A nanobody against a bacterial nucleotidyltransferase

The nanobody covered a patch of a bacterial nucleotidyltransferase where beta strands and loops present acidic side chains, flanked by helices bearing both hydrophobic and charged ones. All structures and shifts in binding described here were computed, and none was checked by experiment.

Target sequence: MKRDGVLRILAANREKLGRFSVKSIALFGSVARDEAVPGSDIDLLVEFSEPVGLFDFIRLKNHLEDLLQAPVDLVTPDALKDRIREKILREAIRAA

Starting nanobody: QVQLVESGGGLVRPGGSLRLSCAASGSISNFHSVGWYRQAPGKQRELVARIYRRGGIDYADSVKGRFTISRDNAKNAVYLQMNSLKPEDTAVYYCNAALSRYTGEDYWGQGTQVTVSS

This is the structural model for those sequences.
């Protein structure tokens, strides 16, 4: 579960992510910093091309977990806690 | 839409036991964590116990050894077993589910009253 491996898998699946209305997806957190330990979540920041409901959001999350074979914490920029938003946005690495 | 419904509250004597249940209308396994909070009159809501999707558990110091949180994904429910109850455990108990560790978008139940009294 290395940074570059996650980025590569996400990039290779850009078309399929588009079917979930994904406009962009970025990696942040410990994996993005290459500081992940065994069991770390893969933290992903997603923007949608149109509003999606909770069911569609969860379907995407489950798809990403299956794709990456690891737990995923999926968030949108607007849902981030105010105190951490700017930090996360600065460290995020766009994958697709 | 996720809905959380608590049950199992009631009146119990000191030293007694109660088991609270939190049932979800959506799949509970998709949440980062599910927990129990309580609020006594005139006090701030406080964490009691929280169970994480990856198996971690947090307890408030005041309930360690007396309360046990558990999860049953097949029944889509989280339980709080409360033993050796004390009058200071009297409060409304709320179920809470967090979809992510990074968001402020938590889901709350309506609460169930627990009263510990002679």
């Amino acid at each position: 579960m290395k940074r570059d491996g996650v980025l590569r898998i996400l990039a290779a699946n850009r078309e399929k992510l588009g079917r979930f209305s994904v406009k962009s997806i970025a990696l942040f957190g410990s994996v993005a910093r290459d500081e992940a330990v065994p069991g770390s979540d893969i933290d992903l920041l997603v923007e949608f091309s149109e509003p999606v409901g909770l069911f569609d959001f969860i379907r995407l999350k489950n798809h990403l977990e299956d794709l990456l074979q690891a737990p995923v914490d999926l968030v949108t920029p607007d849902a981030l806690k105010d105190r951490i938003r700017e930090k996360i946005l600065r460290e995020a690495i766009r994958a697709a | 839409q996720v809905q959380l419904v608590e049950s199992g509250g009631g009146l119990v004597r000191p030293g007694g036991s109660l088991r609270l249940s939190c049932a979800a209308s959506g799949s509970i396994s998709n949440f980062h964590s599910v927990g129990w909070y309580r609020q006594a009159p005139g006090k701030q809501r406080e964490l009691v116990a929280r169970i994480y999707r990856r198996g971690g558990i947090d307890y408030a110091d005041s309930v360690k050894g007396r309360f046990t949180i558990s999860r049953d994904n097949a029944k889509n429910a989280v339980y709080l077993q409360m033993n050796s109850l004390k009058p200071e455990d009297t409060a409304v108990y709320y179920c809470n589910a967090a979809l992510s560790r990074y968001t402020g978008e938590d889901y709350w139940g309506q609460g169930t009253q627990v009263t510990v009294s002679s």

Residues are numbered sequentially along each chain, not by an antibody scheme. At the outset the binder's CDR3 lay against the target's Asp43, Asp73 and nearby hydrophobic residues, CDR1 met target Ile58, and CDR2 reached target Asp41 and Glu65. Each step made changes to the best design so far, called the template.

Step 1. Carrying Thr103Met and Gly104Ala in CDR3, the binder was predicted to attach more firmly. Met103 kept threonine's contact with target Val75, though not with Ala79. Where glycine had only grazed the target, Ala104 made a backbone hydrogen bond with Ala79 and rested against Lys81, which the backbone of binder Arg101 now also bonded. Alanine may have steadied the loop, though the two effects were not separated. Both changes entered the template.

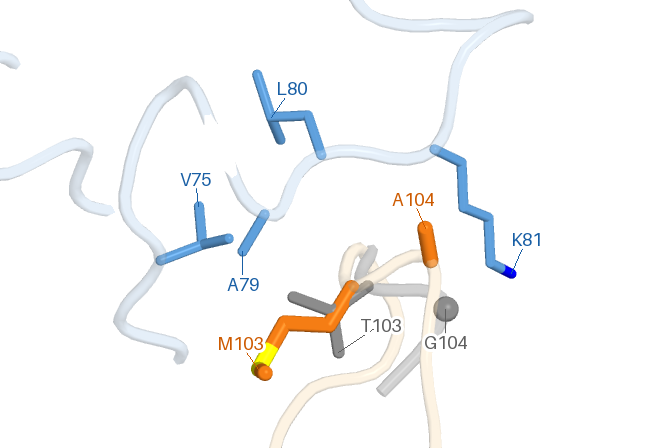
Thr103Met and Gly104Ala beside target Val75, Ala79 and Lys81, with old side chains gray, new ones orange and target residues blue. Here and below, any dashes link polar atoms that lie close in one sampled model; the description keeps to bonds found in a majority of the models.

Step 2. What Asn30Asp in CDR1 and Ile57Thr in CDR2 did to predicted binding was improve it. Asp30 lay against target Ile58, as asparagine had, and restored a backbone hydrogen bond to Lys61 seen in the starting design. A negative charge may suit the neighborhood of that lysine. Binder position 57 made no lasting contact either way, so its share was unclear. Both were kept.

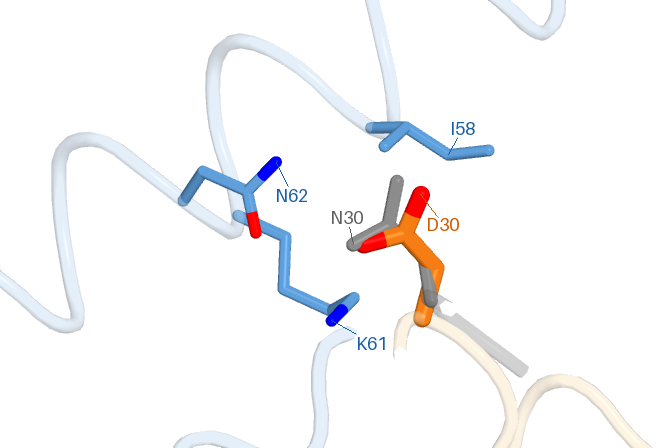
Asn30Asp near target Ile58, Lys61 and Asn62.

Step 3. With Ser100Lys and Tyr102Asn in CDR3, the binder appeared in the prediction to fall far short of the template, and it could not be placed reliably. Ser100 had hydrogen-bonded to target Asp73, while Tyr102 had sat among target Phe28, Ile84 and Ile88 and bonded to Asp43. Asparagine probably could not fill that hydrophobic pocket, and lysine may have been too long for the serine's place.

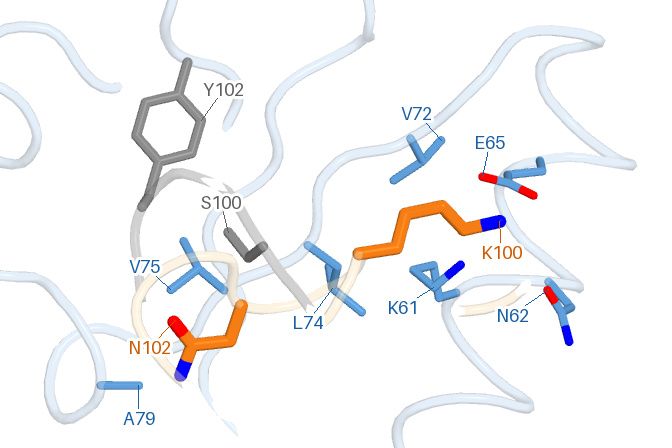
Tyr102Asn and Ser100Lys, laid onto the earlier design's pose, with target Lys61, Val72, Leu74 and Val75.

Step 4. Carrying His32Asn, Arg53Tyr and Met103Ile, one in each CDR, the binder was expected to hold far less firmly. No dependable pose emerged. His32 had been at the fringe of the contact, but Arg53 had formed a salt bridge with target Glu65, and Met103 had lain against target Phe57, Val75 and Ala79. Losing the charge or branching the hydrophobic side chain could each have been costly.

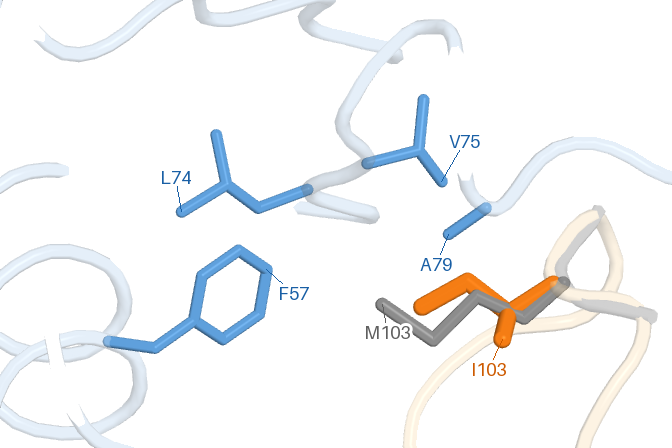
Met103Ile with target Phe57, Val75 and Ala79.

Step 5. The modelled effect of Leu99Tyr and Tyr102His, both in CDR3, was to reduce binding sharply. Tyr99 kept target Ile58 and traded Phe57 for Leu54. His102 preserved the hydrogen bond to target Asp43 but no longer rested against Asp73 or Ile88. Binder Arg101 gained salt bridges to target Asp41 and Asp73, yet these did not compensate. The smaller, more polar ring probably filled the pocket poorly.

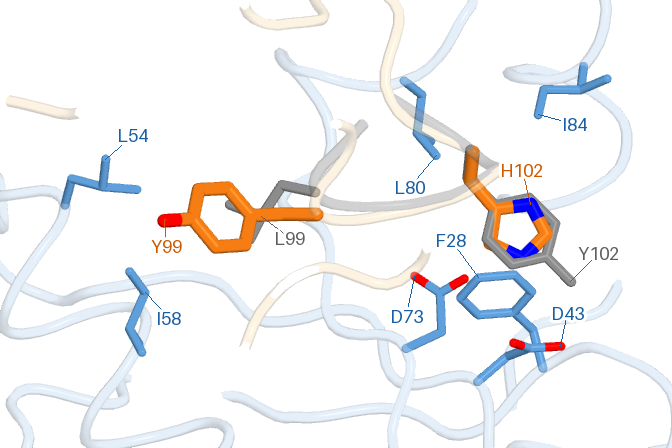
Tyr102His and Leu99Tyr with target Phe28, Asp43, Leu54, Ile58 and Ile84.

Step 6. With Ser33Tyr in CDR1, Arg54Gly in CDR2 and Leu99Tyr in CDR3, the binder was computed to outbind the template. Tyr99 lay against target Leu54 and Ile58, and its backbone bonded to Lys61, a partner that binder Asp30 lost. Tyr33 made no lasting contact. Gly54 gave up the arginine's salt bridge to target Asp41, but binder His32 now hydrogen-bonded to Asp41, Lys61 and the backbone of Val72. Removing the arginine may have let the histidine settle in, although no change was isolated. All three were carried forward, and the success of a design with Tyr99 cast suspicion on His102 in step 5.

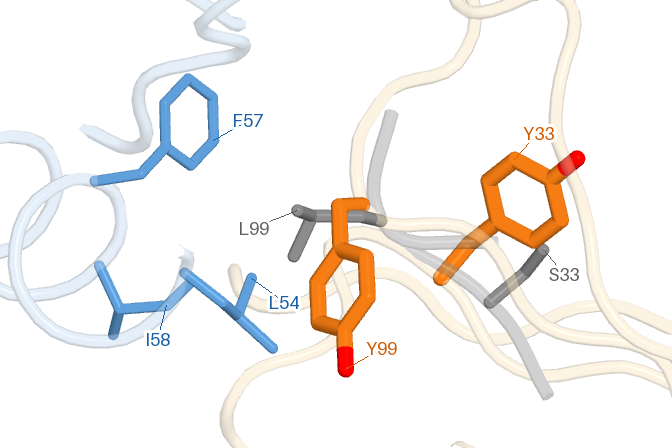
Leu99Tyr and Ser33Tyr, with target Leu54, Phe57 and Ile58.

Step 7. Carrying His32Tyr and the reversion Tyr99Leu, the binder was predicted to attach much less firmly. Tyr32 only brushed target Asp41 and Asp73, forfeiting the histidine's hydrogen bonds. Leu99 held target Ile58 but lost Leu54 and the backbone bond to Lys61. Histidine can both donate and accept hydrogen bonds within a compact ring, which plausibly suited this mix of charges better than tyrosine did.

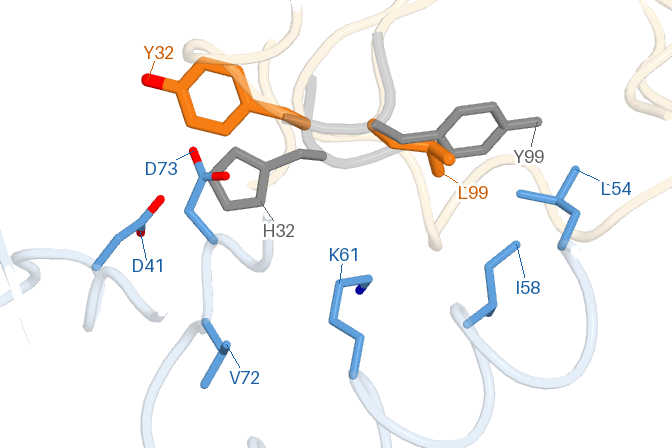
Tyr99Leu and His32Tyr with target Asp41, Leu54, Ile58, Lys61 and Asp73.

Step 8. What Asp30Tyr and Ser100Glu did to computed binding was weaken it greatly, leaving the pose uncertain. Asp30 had rested against target Ile58, and Ser100 had bonded to target Asp73. Glutamate would have brought extra length and a like charge to that aspartate, though the bulky Tyr30 could also have contributed.

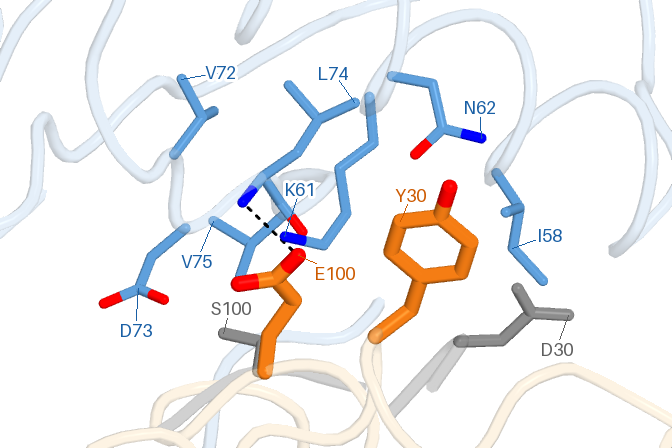
Ser100Glu and Asp30Tyr with target Ile58, Lys61 and Asp73.

Step 9. With Glu105Gln and Asp106Glu, late in CDR3, the binder appeared in the model to match the template. Neither original residue had a steady contact, Gln105 gained none, and Glu106 merely grazed target Lys81. These positions seemed to lie outside the working interface, and the template stood.

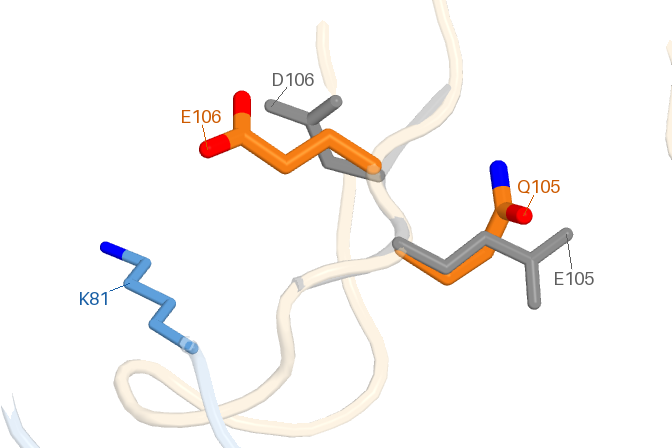
Asp106Glu and Glu105Gln near target Lys81.

Step 10. Carrying Ser100Thr and Tyr102Trp, the binder was expected to attach far more weakly, and no trustworthy pose was found. Threonine retains the hydroxyl that had served target Asp73 but adds a methyl group, while tryptophan enlarges the ring that had fitted among target Phe28, Val75, Ile84 and Ile88. Either may have crowded a close fit.

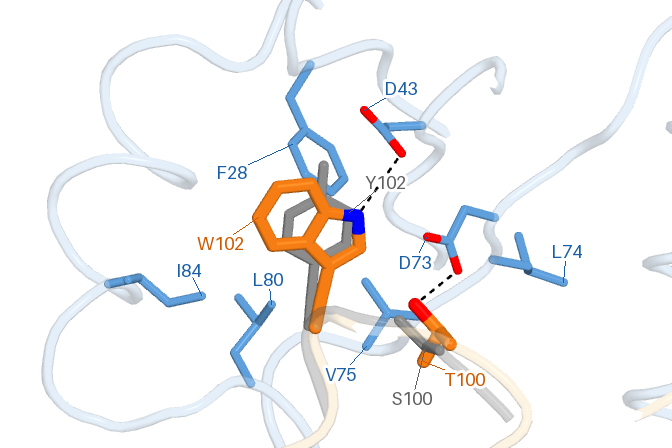
Tyr102Trp and Ser100Thr with target Phe28, Asp43, Asp73, Val75 and Ile84.

Step 11. The predicted effect of Tyr99Phe, Arg101Ser and Ala104Pro was a large drop in binding. Phe99 kept target Leu54 and Ile58 but lost the backbone bond to Lys61. Ser101 retained its backbone bonds while giving up the arginine's salt bridges to target Asp41, Asp43 and Asp73. Pro104, which has no amide hydrogen, lost the backbone bond with target Ala79. The missing positive charge and the proline were both plausible causes.

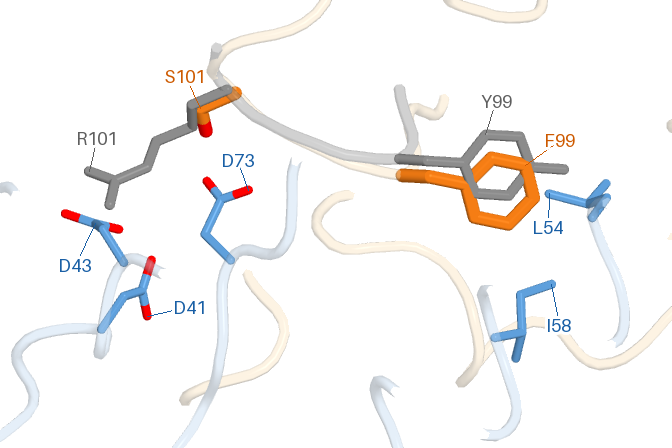
Tyr99Phe and Arg101Ser with target Asp41, Asp43, Leu54, Ile58 and Asp73.

Step 12. With Gly54Met and Ser100Asn, the binder was modelled to underperform the template by a wide margin, and its placement was unreliable. Gly54 had only skimmed target Pro71. Asparagine could in principle have bonded to target Asp73 as serine did, so its size was the likelier problem, unless restoring bulk at binder position 54 did the damage.

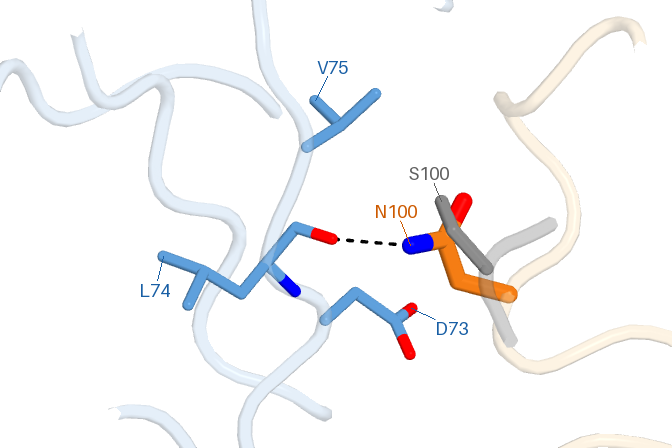
Ser100Asn with target Asp73, Leu74 and Val75.

Step 13. Carrying Gly56Ser in CDR2 and Asp106Glu, the binder was predicted to attach with about equal firmness. Binder position 56 had no lasting contact before or after, and Glu106 again just brushed target Lys81. Neither change was adopted.

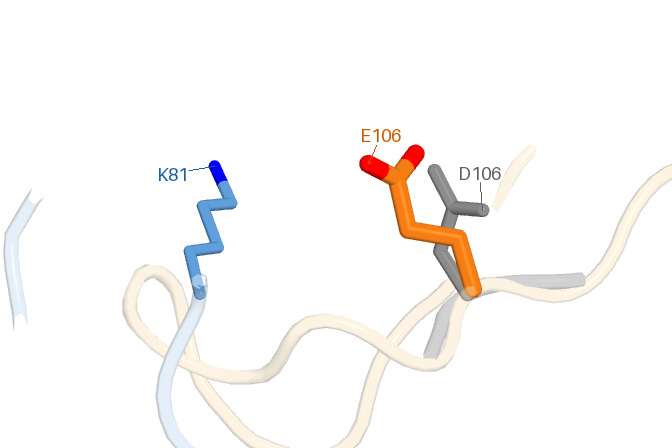
Asp106Glu near target Lys81.

Step 14. What Tyr99Phe and Tyr102Phe did to predicted binding was essentially nothing. Phe99 reproduced the tyrosine's contacts, and Phe102 occupied the same pocket, losing only the hydrogen bond to target Asp43. The rings therefore seemed to matter more than their hydroxyls, which also pointed to Ser101 or Pro104 as the trouble in step 11. The template kept its tyrosines.

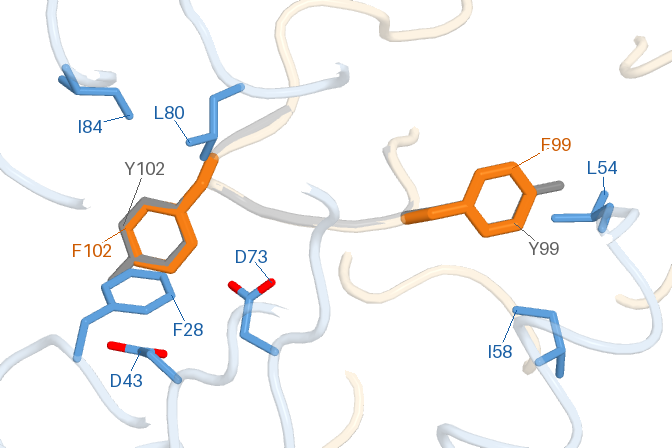
Tyr102Phe and Tyr99Phe with target Phe28, Asp43, Leu54, Ile58 and Ile84.

Step 15. With His32Gln, Arg53Pro and Met103Leu, the binder appeared in the prediction to trail the template badly. Of the histidine's hydrogen bonds, Gln32 kept only that to target Asp41. Pro53 lost touch with the target, abandoning the salt bridge to Glu65 and the hydrogen bond to Asn62. Leu103 shifted from target Phe57 toward Ala79 and Leu80. The polar losses looked the likelier cause, but the changes were not separated.

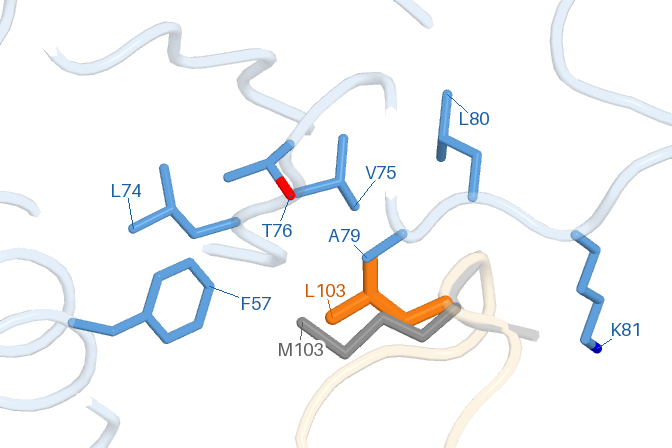
Met103Leu with target Phe57, Val75, Ala79 and Leu80.

Step 16. Carrying His32Val and Met103Phe, the binder was computed to hold much less firmly. Val32 rested against target Asp73, but its side chain could make no hydrogen bonds, and binder Tyr99 lost its backbone bond to target Lys61. Phe103 kept target Phe57 and Val75 and added Ala79, so the contacts pointed more toward the lost histidine.

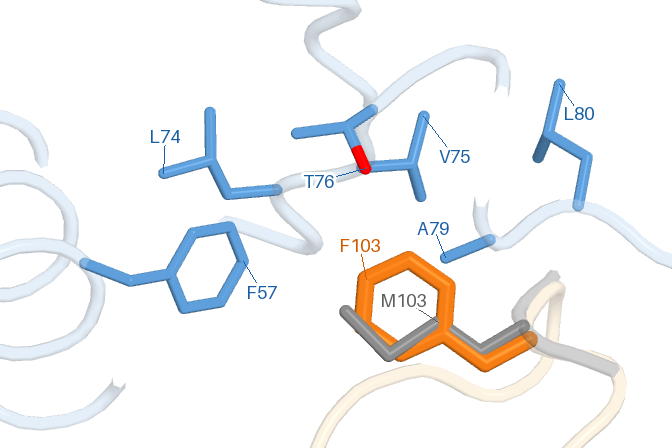
Met103Phe with target Phe57, Val75 and Ala79.

Step 17. The expected effect of Gly54Lys and Ser100Arg was to cut binding severely, and the model found no convincing pose. Arginine might have paired with target Asp73 in place of serine's hydrogen bond, but every larger residue tried at binder position 100 had fared similarly, whatever its charge. That suggested a lack of room, although each came with another change, here a lysine where glycine had skimmed target Pro71.

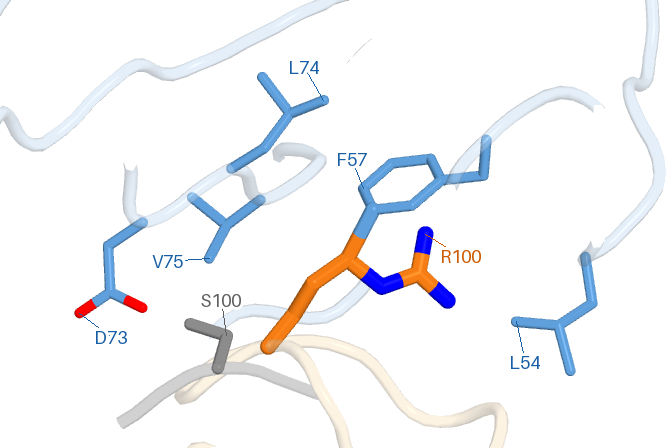
Ser100Arg with target Phe57, Asp73, Leu74 and Val75.

Step 18. With His32Tyr and the reversion Met103Thr, the binder was predicted to underperform the template. Tyr32 again lost the histidine's hydrogen bonds, and Thr103 exchanged contact with target Phe57 and Val75 for a hydrogen bond to the backbone of Ala79. New salt bridges, from binder Asp30 to target Lys61 and from binder Arg53 to target Asp41, may have softened the loss.

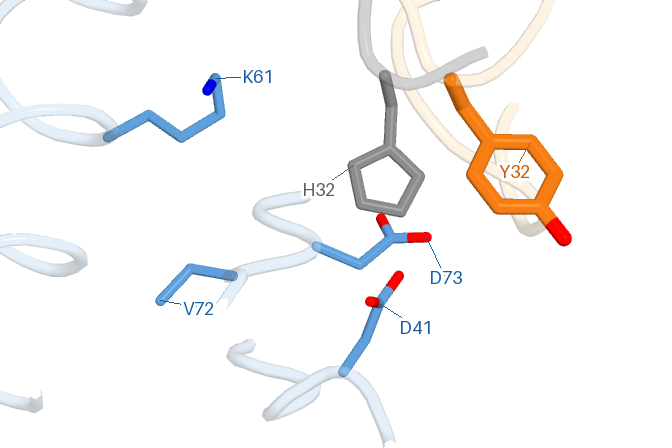
His32Tyr with target Asp41, Lys61, Val72 and Asp73.

The best design was the template from step 6, which combined Asn30Asp, Ser33Tyr, Arg54Gly, Ile57Thr, Leu99Tyr, Thr103Met and Gly104Ala. It was predicted to bind far better than the start, with a confidently modelled interface.

Final nanobody: QVQLVESGGGLVRPGGSLRLSCAASGSISDFHYVGWYRQAPGKQRELVARIYRGGGTDYADSVKGRFTISRDNAKNAVYLQMNSLKPEDTAVYYCNAAYSRYMAEDYWGQGTQVTVSS

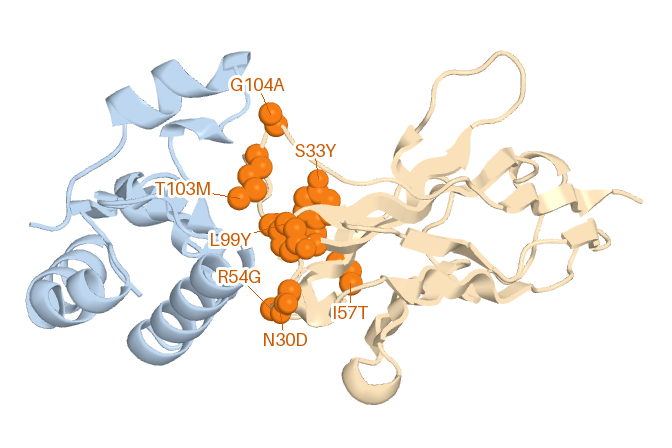
The final complex, with the target pale blue, the binder pale orange and side chains that differ from the start as orange spheres.

For this target, the predictions favored a CDR3 with a tyrosine or phenylalanine at 99 against target Leu54 and Ile58, a small serine at 100 bonding to Asp73, and an arginine at 101 facing Asp41, Asp43 and Asp73. They favored a six-membered aromatic ring at 102 for the pocket around target Phe28, Ile84 and Ile88, followed by methionine against Phe57 and Val75 and an alanine whose backbone could bond to Ala79. In the other loops, they favored His32 among target Asp41, Lys61 and Asp73, and Arg53 paired with target Glu65, with Asp30 and Gly54 as less certain preferences. Binder positions 56, 105 and 106 tolerated the modest changes tried.

Because changes always came in groups, these preferences remain inferences. The predictions argued against enlarging Ser100, replacing His32, removing the charge at 53 or 101, putting proline at 104, or filling the pocket at 102 with anything much smaller, larger or more polar than tyrosine.